The target is a nucleotidyltransferase family protein from Sulfurimonas.

Target sequence: MTLNSIINFLHEHKDELKQDYYVEEIGVFGSYAKHQEKESSDIDFFVKFSQKSYRNLTRLYDYFEKAFGKKVDIITEHKNMRPSLRREIQSSIIYG

Starting minibinder: MSPAEKRQLVRELLAAVPGVARLLRQAQAKLRRRQRRLRELRAAGLGGSEEGRDTAAEIEFIKQKMDHTKLDLVDSKEEWARAKA

Modelled complex:
């Protein structure tokens, strides 16, 4: 599993993610975006939902874990995000 | 809102959304395994090794992500709740 294959998947499924999962924006950050991933690494996604819901968040986790065969972390946009986490995301993020 | 009130609200939100609770429990379990590994490395004098440094960094990253998820749940509870059901 590589960064390029993840980004290609996001692009290929962009309409589904927008229409069925309410994903307005999505990017990859963390170890995969920095090419520092290990076999045990989670894939870190930053997501802005057009409509937040607990159900859609858990559905998106399941969707990605099925698609990639790996655990994922989904960090949602939040106005009061701690600056250190925002800097970490911004320093490495690759948008889909 | 006080820290104790935030903790209680997070518990209530997680009880209402089992899927999110499972994800946070998985993160907590991973955090505990990494913390145990770091303790083992330090006891062996390897805390400063590549594995020791990588493990410590991973622990901090997991903590940052979990803290953010809890903050988002509390501060955005109305947005998350509007789509509930």
């Amino acid at each position: 599993m590589t960064l390029n294959s993840i980004i290609n998947f996001l692009h290929e499924h962009k309409d589904e993610l927008k229409q069925d999962y309410y994903v307005e924006e999505i990017g990859v950050f963390g170890s995969y975006a920095k090419h520092q991933e290990k076999e045990s690494s989670d894939i870190d996604f930053f997501v802005k939902f057009s409509q937040k819901s607990y159900r859609n968040l858990t559905r998106l986790y399941d969707y990605f874990e099925k698609a990639f065969g790996k655990k994922v972390d989904i960090i949602t946009e939040h106005k009061n995000m701690r600056p250190s986490l925002r800097r970490e995301i911004q320093s490495s993020i690759i948008y889909g | 809102m006080s820290p104790a009130e935030k903790r209680q609200l997070v518990r209530e939100l997680l009880a209402a959304v089992p899927g999110v609770a499972r994800l946070l429990r998985q993160a907590q379990a991973k955090l505990r395994r990494r913390q145990r590994r770091l303790r083992e490395l330090r006891a062996a004098g390897l805390g400063g090794s590549e594995e020791g440094r990588d493990t410590a960094a991973e622990i901090e990253f997991i903590k940052q992500k979990m803290d953010h998820t809890k903050l988002d749940l509390v501060d955005s509870k109305e947005e998350w709740a509007r789509a509930k059901a």

All structures and binding effects here are a model's predictions, presumably sensible but not measured.

What does p.Ala83Val, near the end of the binder's second helix, do to the complex?

Result: The predicted effect is neutral, so the starting design remains the parent. Ala83 rests against target Ser53, whereas the larger valine finds no lasting partner. That small contact appears dispensable.

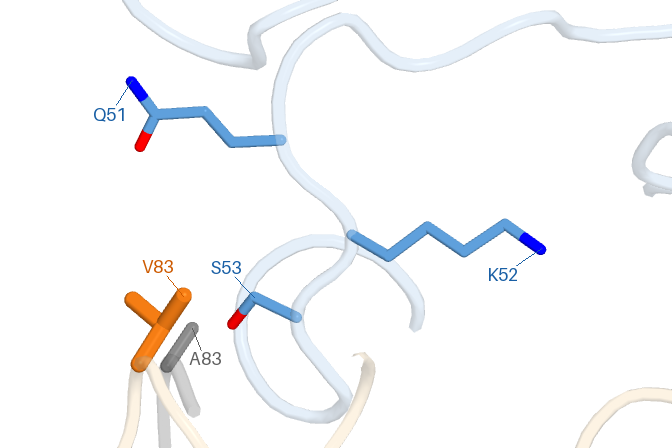
p.Ala83Val near target Gln51, Lys52 and Ser53, with the old side chain gray, the new one orange and target residues blue. Only one of the repeated predictions is pictured each time, with dashes for its possible hydrogen bonds; the text follows the consensus of the predictions, so the two can differ.

How does the binder fare with p.Leu23Met in the first helix and p.His68Glu/p.Leu73Ile in the second?

Result: This mutant is predicted to destabilize the complex severely and is dropped. In the parent, Leu23 touches target Tyr61 and Leu73 touches target Tyr54. His68 lies against target Ile75, His78, Met81 and Leu85 and hydrogen-bonds to the target's Thr76 backbone. A charged glutamate may suit that largely nonpolar patch poorly, but the mutant cannot be placed reliably and no single substitution can be blamed.

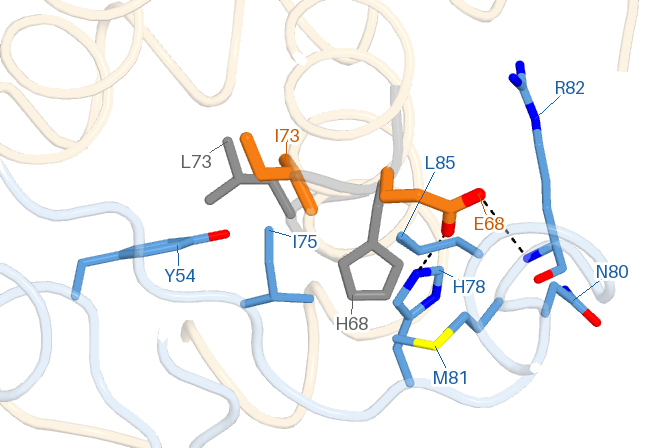
p.His68Glu/p.Leu73Ile with target Tyr54, Ile75, His78, Met81 and Leu85.

What follows from p.Gln26Glu in the first helix with p.Thr55Val/p.His68Asn in the second?

Result: Predicted stability hardly moves, and the parent stays. Glu26 turns a glancing contact with target Lys71 into a salt bridge, while binder position 55 stays off the interface. Asn68 covers less than histidine, touching target Leu85 and hydrogen-bonding to target His78. Gains and losses may cancel.

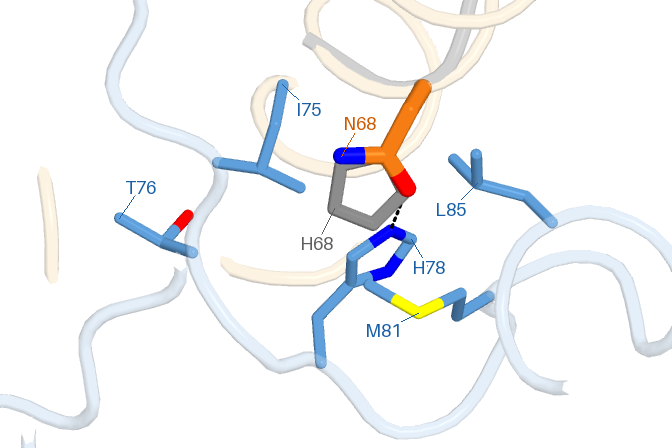
p.His68Asn with target Ile75, Thr76, His78, Met81 and Leu85.

What happens with p.His68Tyr alone?

Result: The predicted effect is negative, and histidine is kept. Tyrosine retains histidine's partners and adds a hydrogen bond to the target's His78 backbone, though binder Ala83 leaves target Ser53. The contacts do not readily explain the loss; perhaps the larger ring fits awkwardly.

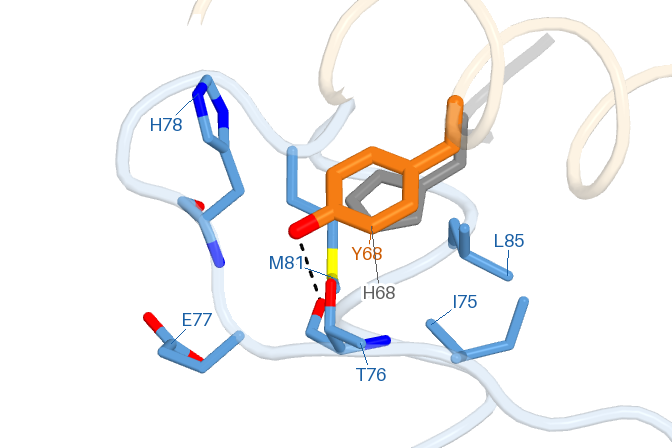
p.His68Tyr with target Ile75, Thr76, His78, Met81 and Leu85.

How does the complex respond to p.Leu13Val in the first helix and p.Gln64His/p.Trp80Met in the second?

Result: A strongly negative effect is predicted, with no trustworthy binding arrangement, so the parent stands. There, Leu13 only grazes target Tyr54 and Gln64 hydrogen-bonds to target Ser84, but Trp80 spreads across target Phe49, Lys52, Ser53, Tyr54, Leu57 and Thr76. Losing that broad ring is a plausible cause, though it is not tested alone.

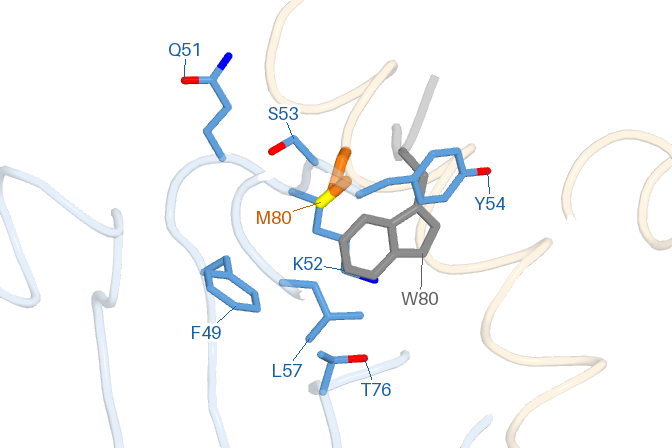
p.Trp80Met, laid onto the parent's pose, with target Phe49, Lys52, Ser53, Tyr54, Leu57 and Thr76.

What is the effect of p.Asp54Glu/p.Lys65Met/p.Ala83Pro, all in the second helix?

Result: Together they are predicted to destabilize the complex, and none is retained. Met65 still touches target Ile75 but, being uncharged, forfeits lysine's salt bridges to Asp44 and Asp73 on the target's strands. Glu54 loses the bridge to target Lys38, and Pro83 leaves target Ser53. The missing charge pairs probably contribute.

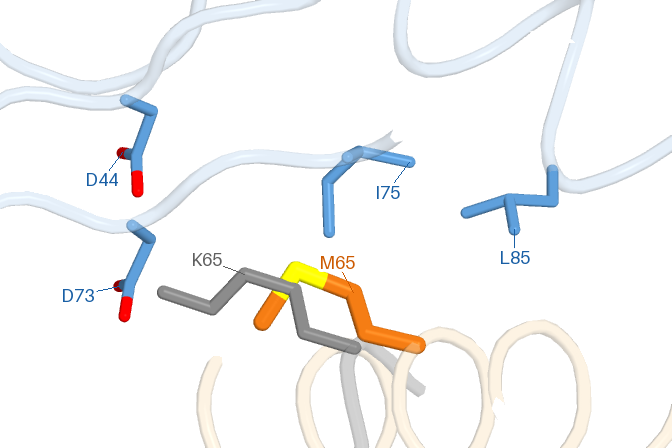
p.Lys65Met with target Asp44, Asp73, Ile75 and Leu85.

Does shortening a second-helix side chain through p.Gln64Asn matter?

Result: No appreciable change is predicted, and the parent keeps glutamine. Either amide hydrogen-bonds to target Ser84, which may explain the tolerance.

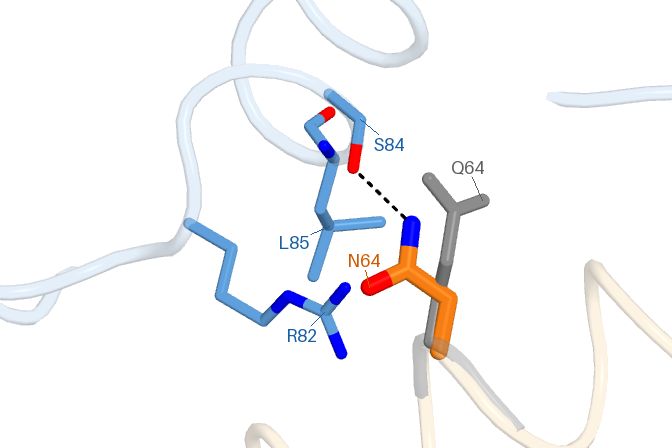
p.Gln64Asn with target Arg82, Ser84 and Leu85.

What about p.Ala29Glu in the first helix?

Result: The mutant is predicted to match the parent and is not adopted. Neither residue makes steady contact with the target, so the new charge presumably has nothing to pair with.

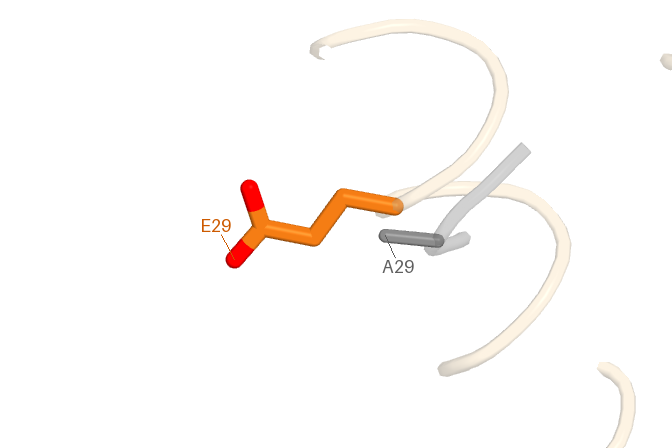
p.Ala29Glu, with no target residue close enough to be drawn.

What comes of p.Lys65Tyr/p.His68Met/p.Thr69Leu, clustered in the second helix?

Result: The predicted effect is sharply negative, and the mutant, which has no dependable placement, is discarded. It removes the charge that pairs with target Asp44 and Asp73, replaces the histidine beside target Ile75 and Leu85, and enlarges a threonine that only brushes that isoleucine. Greater hydrophobicity apparently cannot replace the polar interactions, although the individual shares are unknown.

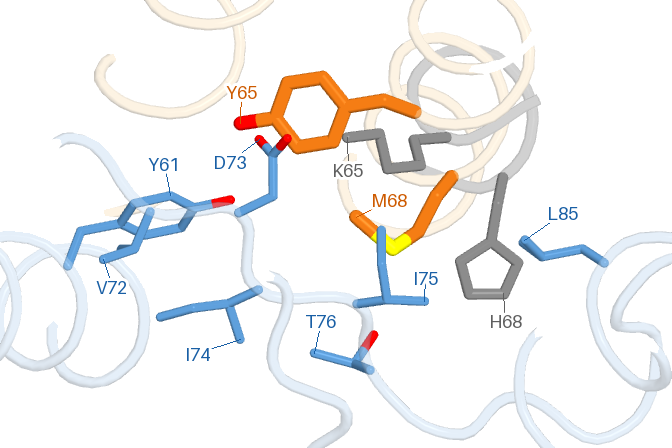
p.Lys65Tyr/p.His68Met, laid onto the parent's pose, with target Tyr61, Asp73, Ile75, Thr76 and Leu85.

How do p.Val20Thr in the first helix and p.Gln64Lys/p.Leu73Gln in the second play out?

Result: Destabilization is predicted, and the parent is unchanged. Lys64 trades the hydrogen bond to target Ser84 for packing there and on target Leu85, plus a salt bridge to target Glu88. Gln73 replaces leucine's packing on target Tyr54 with a backbone hydrogen bond, and position 20 remains marginal. The binder shifts and its Trp80 leaves target Lys52 and Ser53, losses that may outweigh the new bridge.

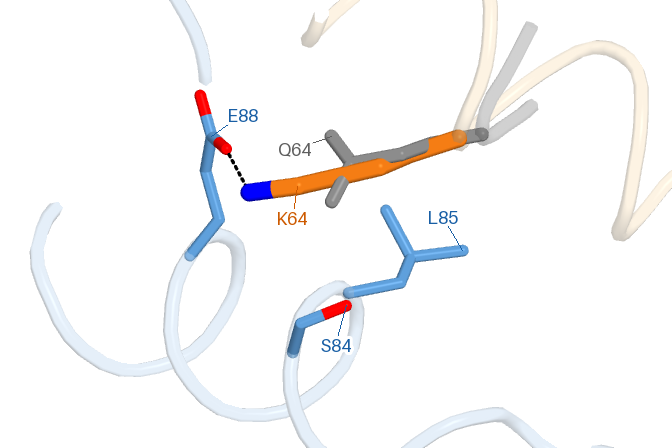
p.Gln64Lys with target Ser84, Leu85 and Glu88.

What do p.Val17Leu/p.Leu23Trp in the first helix and p.Asp75Leu in the second bring?

Result: The predicted effect is negative, so all three are left behind. Leu17 and Leu75 keep their predecessors' contacts with target Tyr54 and His78, respectively. Trp23, however, lies against target Asp73 instead of Tyr61, and a carboxylate is probably a poorer partner for a large hydrophobic group.

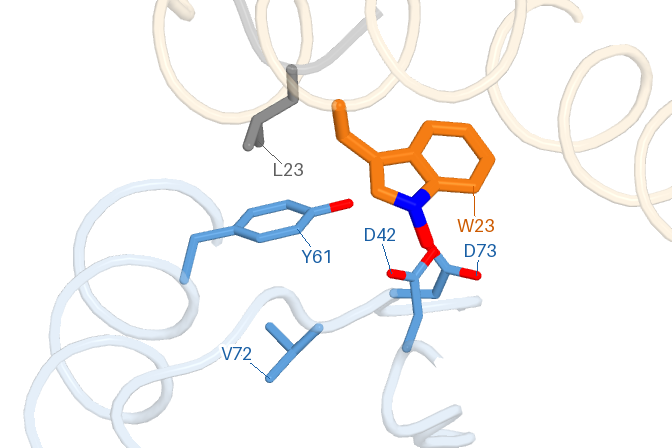
p.Leu23Trp with target Asp42, Tyr61, Val72 and Asp73.

What is expected from p.Gln26Glu/p.Arg34His in the first helix with p.Ser76Thr in the second?

Result: Predicted stability is about level, and the parent stays. Glu26 again pairs with target Lys71 but also nears the like-charged target Glu65. His34 loses a faint contact with target Ser40. Thr76 exchanges serine's hydrogen bonds to target Lys52 and His78 for packing on target Tyr54, perhaps an even trade.

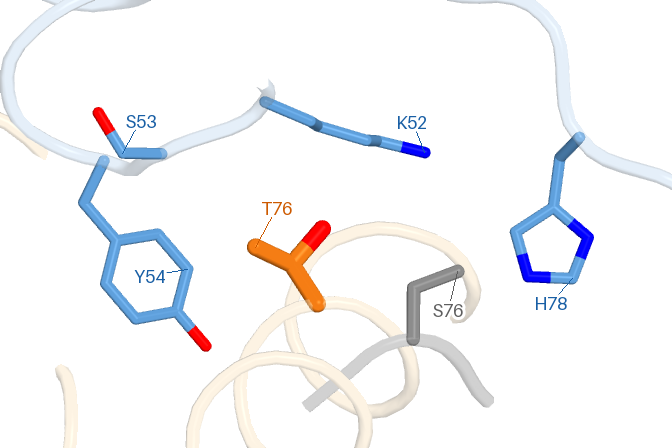
p.Ser76Thr with target Lys52, Ser53, Tyr54 and His78.

What does p.Gly19His, in the first helix, do?

Result: It is predicted to stabilize the complex, and this mutant becomes the parent. Glycine scarcely reaches target Thr58, whereas histidine packs against Tyr61 and hydrogen-bonds to Asp62 on the same target helix. A polar ring seems to suit these aromatic and acidic neighbors, even though binder Lys30 loses its bridge to target Asp42.

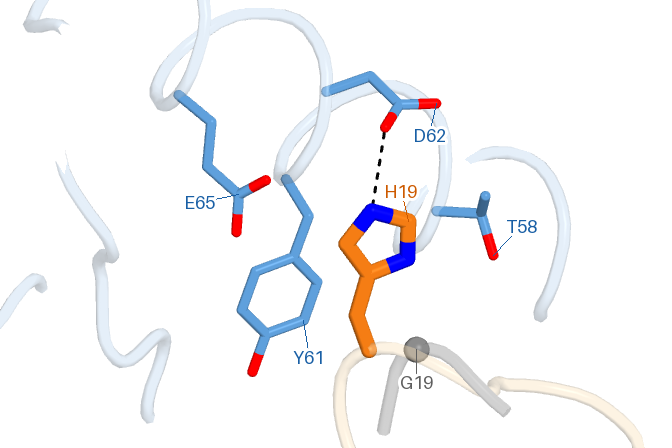
p.Gly19His, with the old binder laid onto the new pose, beside target Thr58, Tyr61, Asp62 and Glu65.

How does this parent take p.His19Glu/p.Arg22Ser in the first helix and p.Arg82Gln in the second?

Result: The predicted effect is negative, so the His19 parent is retained. Glu19 touches only target Thr58, giving up both of histidine's contacts, and its charge may be unwelcome near target Asp62. Ser22 removes a like-charge encounter with target Lys71, and Gln82 loses a slight touch on target Ser53. Position 19 is the likeliest cause, but it is not isolated.

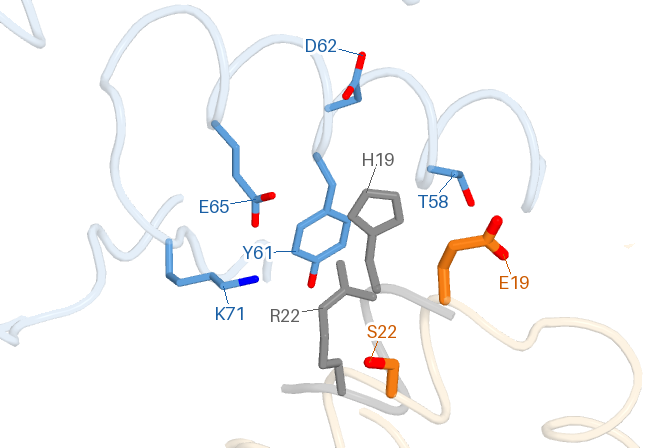
p.His19Glu/p.Arg22Ser with target Thr58, Tyr61, Asp62, Glu65 and Lys71.

What happens with p.Ala27Lys in the first helix and p.Gln64Met/p.His68Gln in the second?

Result: The trio is predicted to stabilize the complex greatly and joins His19 in a new parent. Lys27 forms a salt bridge to target Asp73, which alanine cannot. Met64 gives up the hydrogen bond to target Ser84 but extends its packing from target Ser84 and Leu85 to Arg82. Gln68 leaves target Met81 while keeping Ile75, Leu85 and the Thr76 backbone bond. The binder also shifts: its Glu12 pairs with target Arg55, and its His19 leaves target Tyr61 and Asp62. Credit belongs to the combination.

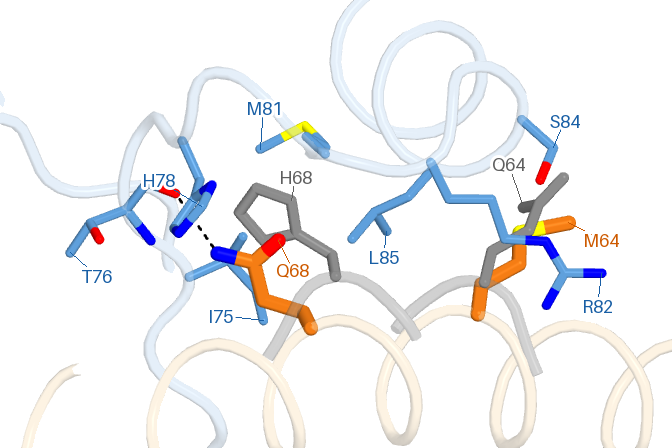
p.Gln64Met/p.His68Gln with target Ile75, Thr76, Met81, Arg82, Ser84 and Leu85.

What does p.Leu71Phe, in the second helix, do to this parent?

Result: A large destabilization is predicted, and leucine stays. Both residues touch target His78 and Asn80. Binder Lys63 loses a backbone hydrogen bond to target Arg82, while binder His19 regains target Tyr61. The rigid ring may displace the helix, but these contacts hardly account for so large a loss.

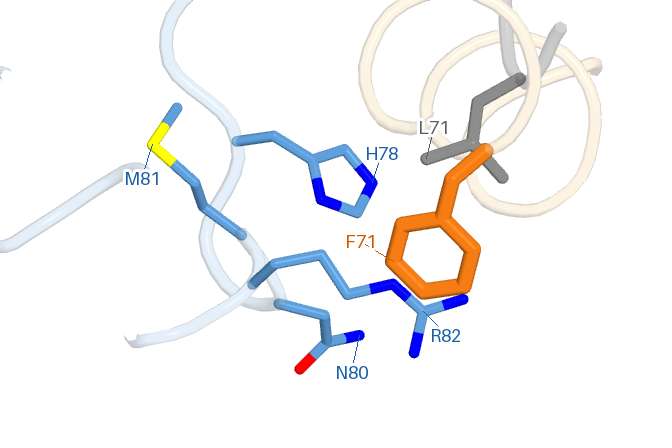
p.Leu71Phe with target His78, Asn80, Met81 and Arg82.

The best design overall carries p.Gly19His/p.Ala27Lys/p.Gln64Met/p.His68Gln and is predicted, with a confidently modelled interface, to bind far better than the start.

Final sequence: MSPAEKRQLVRELLAAVPHVARLLRQKQAKLRRRQRRLRELRAAGLGGSEEGRDTAAEIEFIKMKMDQTKLDLVDSKEEWARAKA

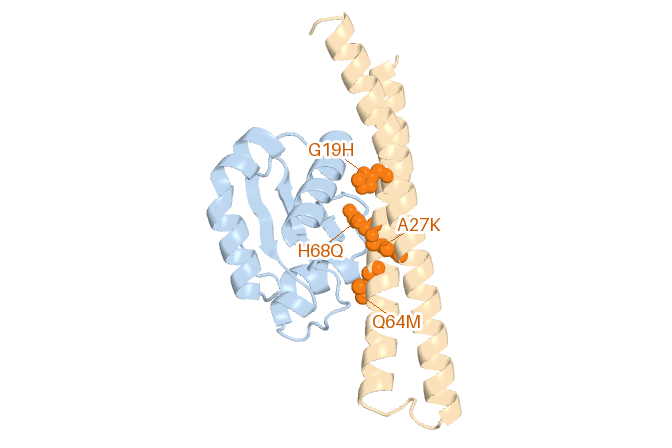
The whole final complex, with the target pale blue, the binder pale orange and side chains that differ from the start as orange spheres.

The predictions favor lysines at binder positions 27, 30 and 65, facing the target's acidic Asp42, Asp44 and Asp73, and acidic residues at 12 and 67, facing target Arg55 and Arg82. Nonpolar packing comes from binder Leu23 on target Tyr61, Phe61 on target Phe29, Met64 on target Leu85, and Leu71 on target His78 and Asn80. Position 68 appears to suit a medium-sized polar side chain that covers target Ile75 and Leu85 while bonding to the Thr76 backbone. Histidine is favored over glycine at binder position 19, where it finally rests on target Thr58. Binder Asp72, Asp75, Ser76 and Glu79 surround target Tyr54, a role shared in the starting arrangement by binder Trp80.

The clearest substitutions to avoid are tyrosine at binder position 68 and phenylalanine at 71, each predicted to destabilize the complex on its own. Less certainly, because they occur only in combinations, the predictions also disfavor removing the charge at 65, placing glutamate at 19 or 68, enlarging 23 to tryptophan and replacing Trp80.